# Fitting a minibinder to RNA polymerase subunit sigma-24

How does a small protein hold on to a surface where oily and aromatic side chains lie among charged and polar ones? It has to cover the nonpolar patches without stripping water from polar groups that are then left with no partner. That is the problem posed by this largely helical site on bacterial RNA polymerase subunit sigma-24.

Target sequence: MDELKIIESCLLGNTEVFSRLIDSYKNMVYNLAYRMSNNPQEAEDISQEAFLRAFQSLVRFNSSYKFSTWLYQITLNIIRDRFKKKELNCVSLDTPLEKDDSEFYPQPADLTHNPEQIIAQQENTQTIEQAILSLPLKYREVIVLRHLQDLSYVEISNILKIPAGTIKIRLYRAREQLKKILADSV

Starting binder, 65 residues with three helices: MKLTKKQLKQKIRSAIRQEAREARNKPAAPEFQQTLNKFVDGLMTGTPPDAVEFDKKLKKLEENQ

This is the structural model for those sequences.
Amino acid sequence: MDELKIIESCLLGNTEVFSRLIDSYKNMVYNLAYRMSNNPQEAEDISQEAFLRAFQSLVRFNSSYKFSTWLYQITLNIIRDRFKKKELNCVSLDTPLEKDDSEFYPQPADLTHNPEQIIAQQENTQTIEQAILSLPLKYREVIVLRHLQDLSYVEISNILKIPAGTIKIRLYRAREQLKKILADSV
Amino acid sequence: MKLTKKQLKQKIRSAIRQEAREARNKPAAPEFQQTLNKFVDGLMTGTPPDAVEFDKKLKKLEENQ
């Protein structure tokens, strides 16, 4: 499929052919959204918004990189925005918000004895998915992109717009935190 | 042919709902389950060779604050 010709046709006014891009990428976008949220309804909503934004911004697409890279960027921006809104709603009262630093460390999902009684290893997939969901968003992104979407460091670097060396460090940090979560769930 | 914004939204909605429905109706894909299991196994049994050196560098940077 020649994606560049489809995109050019859309920009010239033949917008009906955009459905071919939807069909080509709906699985990729839905899987990313689901793996980041673990919620089917949110994954649907994120996916619908991602394709709508891609269509509305199609004139901005730079053909020097892959359409899939651009679509990943759009989808992750939507995901980040939605999680930022959830964070604000959860701390509606006079909780001291550390917006700039709080994603740096430590989420309370596990600090308060919350999970030590429940997370057994009876259901490996659910336990792993819950552990990934408990990661700070920037660590979750690199785990999902590298290990569940199976993207290379270079591809992830292009999507996240950070150097591959930073990706390696972030993956190391994410894996260590995930190891602690899974070990503590015994 | 040109689509209105509303017609486009409807086509997107239809395609995504079909994808979500198909995902719910399939058994969890063995490859995805195996990918998660391989990832967890590697995580619990090994550390990448250069991860220890990266951690040392980060601790040194924090000391220089």

All structures and binding effects described here are computed predictions, not laboratory measurements. Each step makes one or more swaps in the running best, initially the starting binder, and is compared with it. Swaps always name binder residues.

## 1. L8D+L36F

Q: Binder L8 in helix 1 rests on target F55, and binder L36 in helix 2 lies against target I128 and L148. What does L8D+L36F do?

A: The predicted effect is negative, and the pair is dropped. The variant cannot be placed reliably on the target. Aspartate may bring a charge against an aromatic ring, or phenylalanine may crowd its neighbours, but this step cannot separate the two.

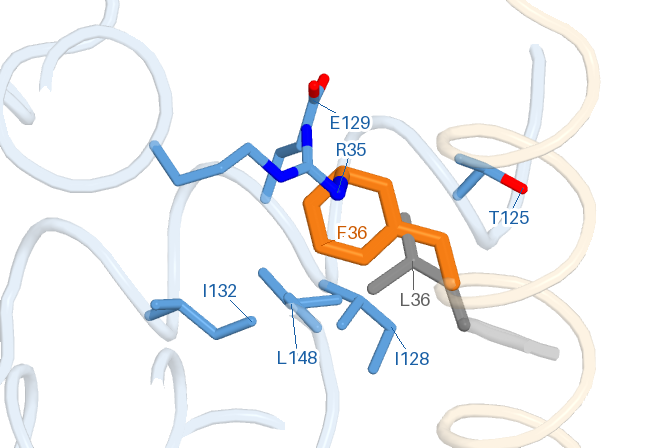
L36F near target I128, I132 and L148, with the old side chain gray, the new one orange and target residues blue. Throughout, dashed lines are the polar contacts of just the one model drawn; a bond that most other predictions lack is treated as absent in the text.

## 2. R24H

Q: Binder R24 in helix 1 forms a salt bridge with target E44. How does R24H compare?

A: Predicted affinity is about the same, so the running best keeps arginine. Histidine hydrogen-bonds to target Y30 and touches target Y34 and P40, which plausibly compensates for the lost salt bridge.

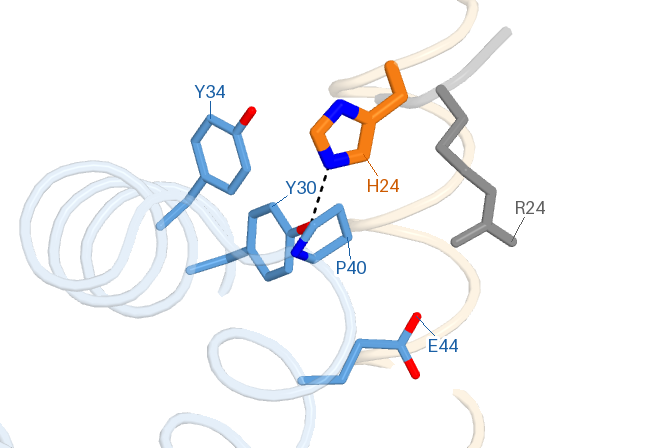
R24H with target Y30, Y34, P40 and E44.

## 3. E19D+A51G

Q: Binder E19 in helix 1 touches target K26, N27 and Y30, hydrogen-bonding to N27. Binder A51 in helix 3 has no lasting target contact. What follows from E19D+A51G?

A: The pair is expected to reduce affinity and is set aside. No dependable bound structure emerges. The shorter acid might miss its partner and glycine might loosen helix 3, so either could contribute.

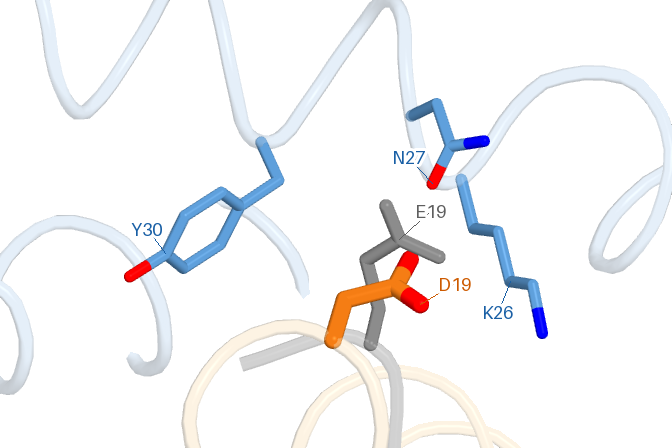
E19D beside target K26, N27 and Y30.

## 4. L36V

Q: What happens when L36V shortens the helix 2 side chain that meets target I128 and L148?

A: The predicted effect is neutral, and leucine stays. Valine keeps target I128 but loses L148, while binder L8 gains a contact with target F18. Position 36 seems to tolerate a smaller nonpolar group.

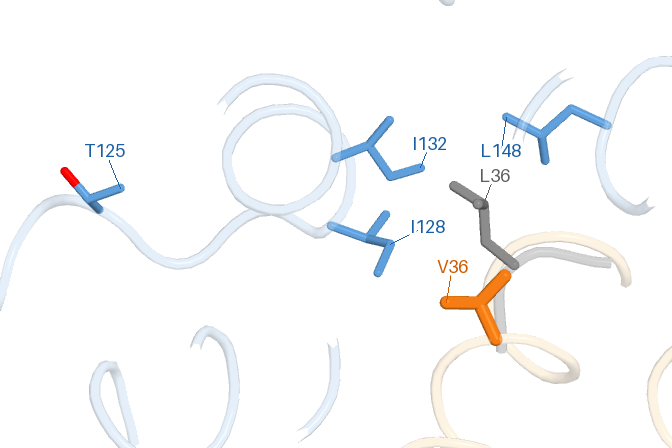
L36V among target T125, I128, I132 and L148.

## 5. K5N+A20Y

Q: In helix 1, binder K5 only grazes target Q56, while binder A20 sits against target Y30 and E44. How does K5N+A20Y fare?

A: Reduced affinity is expected, and neither swap is kept. The binding geometry is uncertain. Tyrosine may be too large for the space alanine occupies, though a cost from K5N cannot be excluded.

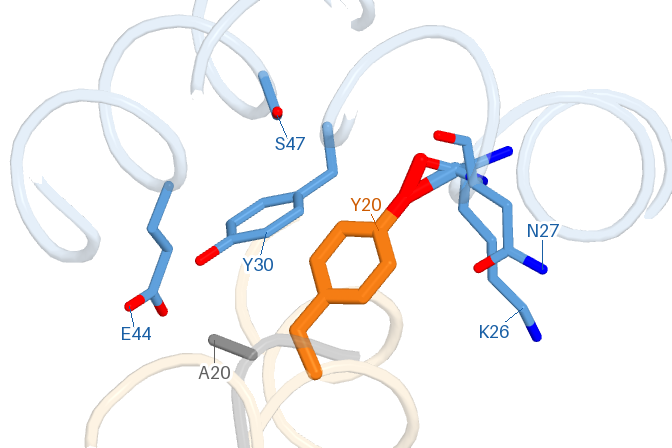
A20Y near target Y30, E44 and S47.

## 6. I12W+I16H

Q: Binder I12 contacts target I22, Q48, F51 and L52. One turn along helix 1, binder I16 contacts target K26, E44, S47, Q48 and F51. What comes of I12W+I16H?

A: The predicted effect is negative, so both isoleucines remain. The model finds no convincing placement. Rigid rings, one bulky and one polar, may fit poorly around target F51, but their separate effects are unknown.

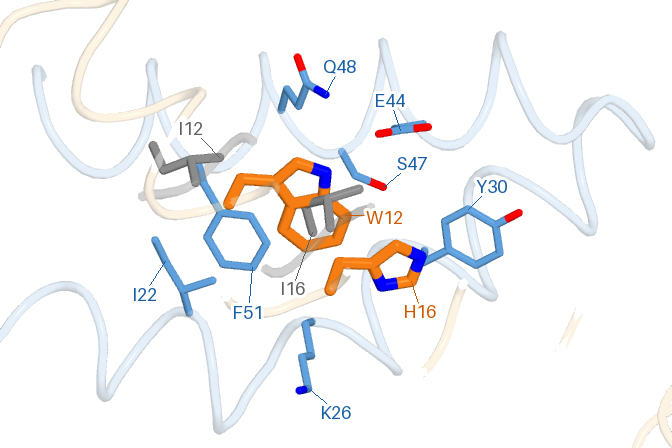
I12W+I16H with target I22, K26, Q48 and F51.

## 7. I16S

Q: Binder I16 lies against target F51 and several polar side chains. What does I16S do by itself?

A: It is expected to reduce affinity and is discarded. The new contacts cannot be assigned reliably. Small, polar serine probably leaves uncovered both the aromatic ring and the carbon portions of those polar side chains, surfaces that suit isoleucine.

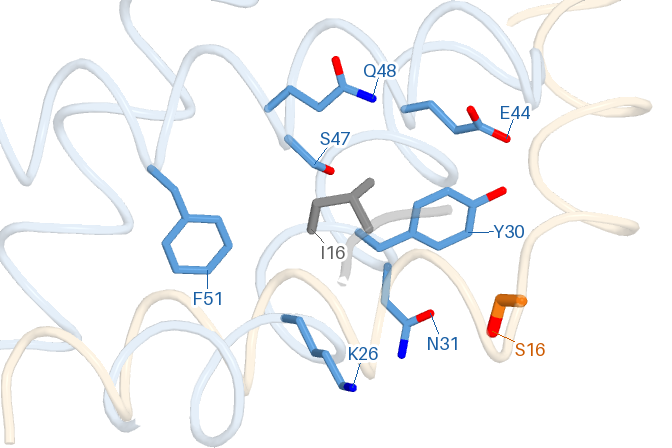
I16S overlaid on the earlier design's pose, near target K26, E44, Q48 and F51.

## 8. N37I

Q: Binder N37 in helix 2 just brushes target I128. What is the effect of N37I?

A: Little changes in predicted affinity, and asparagine is retained. Isoleucine settles against target Q121 and I128, but this position may be too peripheral for the added contact to matter.

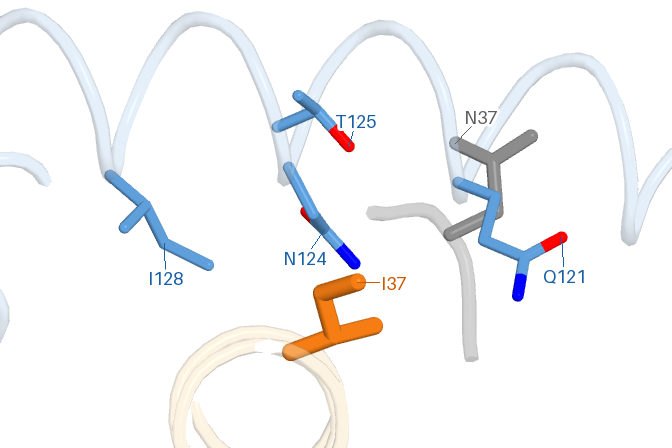
N37I near target Q121 and I128, with the old binder overlaid on the new pose.

## 9. K9R+A20G

Q: Along helix 1, binder K9 leans on target L52, and binder A20 on target Y30 and E44. Where does K9R+A20G lead?

A: The pair has a negative predicted effect and is not adopted. How it would bind is unclear. Glycine removes alanine's methyl group and tends to destabilize helices, a plausible cause, although K9R could also contribute.

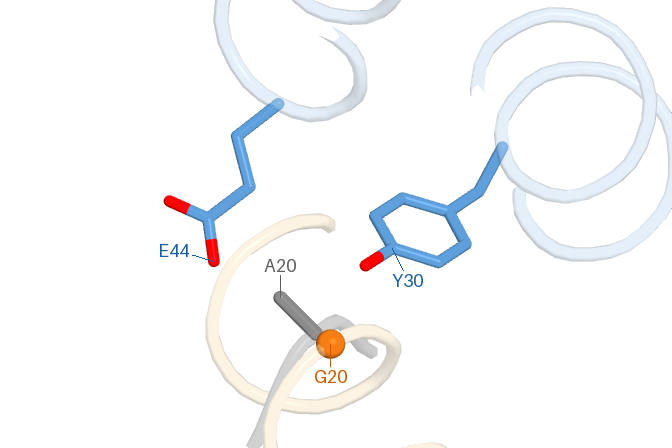
A20G beside target Y30 and E44.

## 10. L8W

Q: Binder L8 meets the ring of target F55. What if L8W puts another aromatic group there?

A: Affinity is expected to fall, so leucine stays. The model offers no trustworthy complex. Tryptophan is largely nonpolar but much bigger, suggesting that size and shape matter here alongside hydrophobicity.

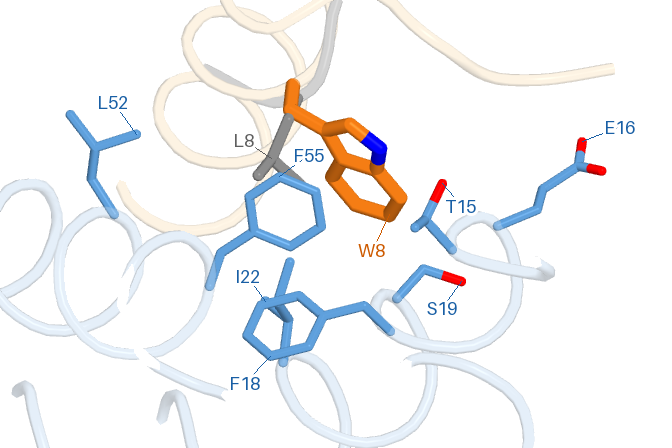
L8W among target F18, I22, L52 and F55.

## 11. L58M

Q: Binder L58 in helix 3 touches target I169. How does L58M compare?

A: The predicted effect is about neutral, leaving the running best unchanged. Methionine makes no persistent target contact, which suggests that leucine's contact contributes little in this design.

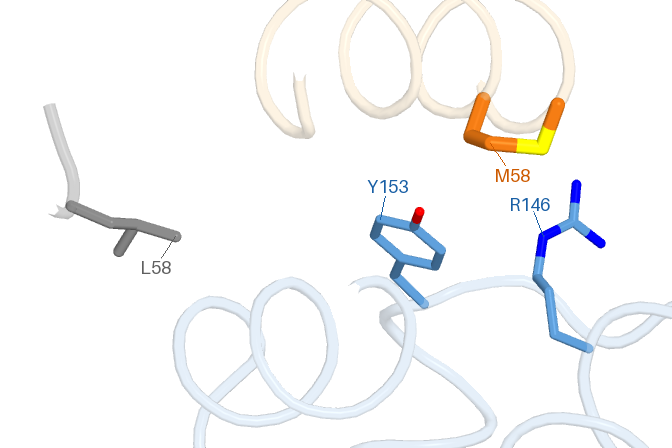
L58M with target R146 and Y153, the old binder overlaid on the new pose.

## 12. E19D

Q: Binder E19 hydrogen-bonds to target N27 and touches target K26 and Y30. What does E19D do without A51G?

A: Alone, too, it is expected to reduce affinity, and glutamate is kept. The bound arrangement is unresolved. Both acids carry the same charge, so reach is a likely explanation: aspartate is one methylene shorter. Its lower helix preference may also matter.

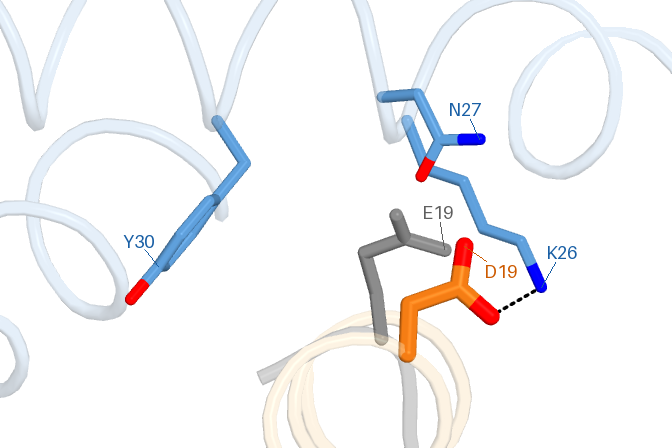
The single swap E19D with target K26, N27 and Y30.

## 13. R13L

Q: Binder R13 in helix 1 lies alongside target Q48. What happens with R13L?

A: The predicted effect is negative, and arginine remains. There is no reliable structure to inspect, and the original contact does not readily explain the result. A long, polar side chain may simply suit this position better.

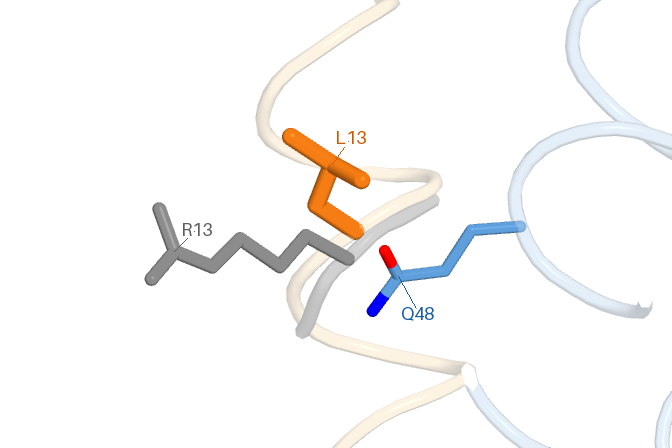
R13L next to target Q48.

## 14. A23V+R24H

Q: In helix 1, binder A23 scarcely reaches target Y30, and binder R24 pairs with target E44. What does A23V+R24H do?

A: It is expected to enhance affinity, and this variant becomes the running best. Valine rests on target Y30, while histidine hydrogen-bonds to that tyrosine and lies against target Y30, Y34 and P40. R24H alone is neutral in step 2, so valine's fuller cover of the ring probably matters. Whether it needs the histidine is untested.

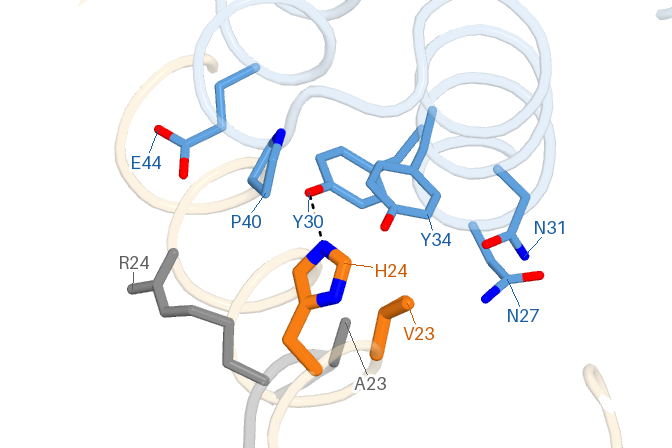
A23V+R24H around target Y30, Y34, P40 and E44.

## 15. H24L

Q: Binder H24 now hydrogen-bonds to target Y30 and contacts target Y30, Y34 and P40. How does H24L fare?

A: Its predicted effect is negative, so histidine is carried forward. Leucine touches only target P40. Both arginine and histidine find a polar partner from this position, and leucine's inability to do so, with its loss of both tyrosines, likely explains the result.

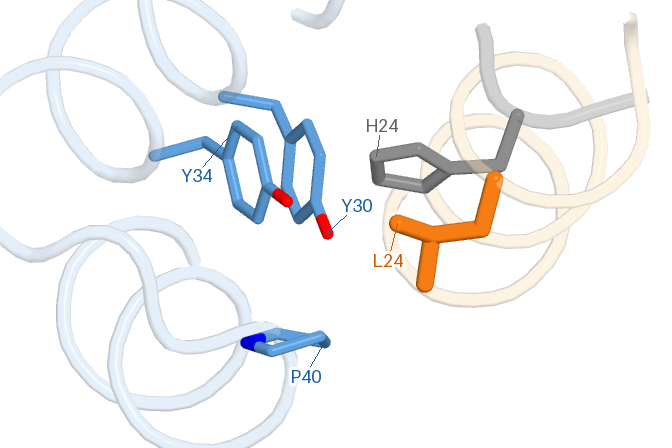
H24L with target Y30, Y34 and P40.

## 16. P48L

Q: Binder P48, in the loop between helices 2 and 3, has no stable contact with the target. What follows from P48L?

A: The predicted effect is positive, and the swap joins the running best. Leucine only skims target H147 and R175, but the binder shifts: its F32 gains target N31 and Y34, and its Q33 gains target T125. Removing proline's backbone constraint may let the helices settle differently.

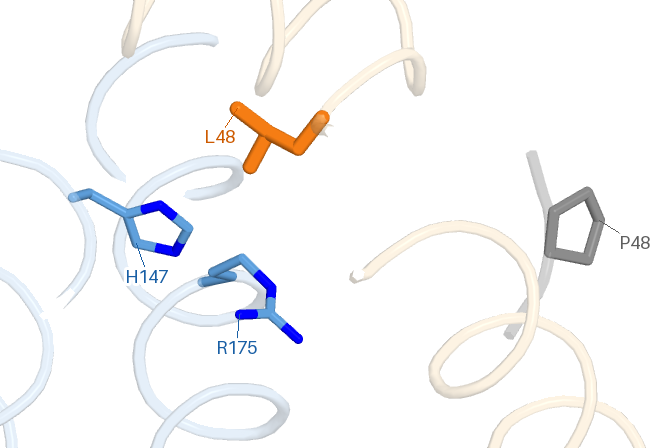
P48L near target H147 and R175, with the old binder overlaid on the new pose.

## 17. K26G

Q: Binder K26, in the loop between helices 1 and 2, makes no sustained target contact. What is the effect of K26G?

A: Enhanced affinity is expected, and the swap is kept. Glycine has no regular target partner either. Elsewhere, binder A51 gains target R175, while binder E19 loses target Y30 and binder H24 loses target P40. These changes do not clearly explain the outcome; glycine may allow a more comfortable turn.

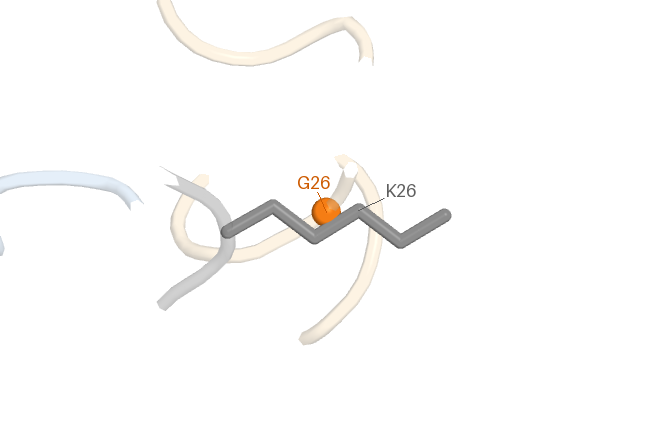
K26G, with no target residue close enough to be drawn.

## The overall best

The best design carries A23V+R24H+K26G+P48L, and its predicted binding is far better than that of the start.

Final sequence: MKLTKKQLKQKIRSAIRQEAREVHNGPAAPEFQQTLNKFVDGLMTGTLPDAVEFDKKLKKLEENQ

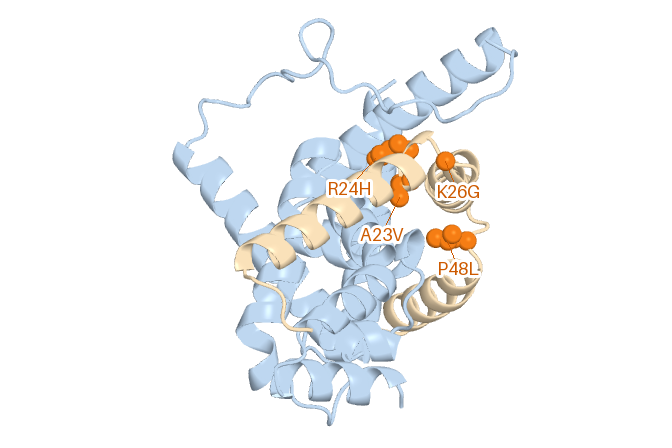
The whole final complex, with the target pale blue, the binder pale orange and side chains that differ from the start as orange spheres.

## What this target wants from a binder

On helix 1, the predictions favor medium-sized aliphatic side chains at binder L8, I12 and I16, covering target F18, I22, F51, L52 and F55. They prefer glutamate at binder position 19, long enough to reach target N27, and arginine over leucine at 13. Around target Y30 and Y34, the favored binder combination is a small A20, a nonpolar V23 and a hydrogen-bonding H24.

Helix 2 supplies another nonpolar face. Binder F32 meets target Y34, while binder L36, F39, V40, L43 and M44 cover a patch including target I128, I143, L148, L178 and L182. In helix 3, binder F54 rests on target K168 and I169, and binder D50 and D55 form salt bridges with target R146 and R175 respectively, though D55 also lies near the like-charged target E176. Most of these positions are not varied, so their roles rest on modelled contacts alone.

The predictions disfavor tryptophan at binder position 8, serine at 16, aspartate at 19 and leucine at 13 or 24. Warnings against aspartate at 8, tryptophan at 12, histidine at 16, tyrosine or glycine at 20 and phenylalanine at 36 are less certain, since each appears only in a pair. In the binder's loops, the predictions favor G26 and L48, which make little or no contact themselves and probably help position the helices.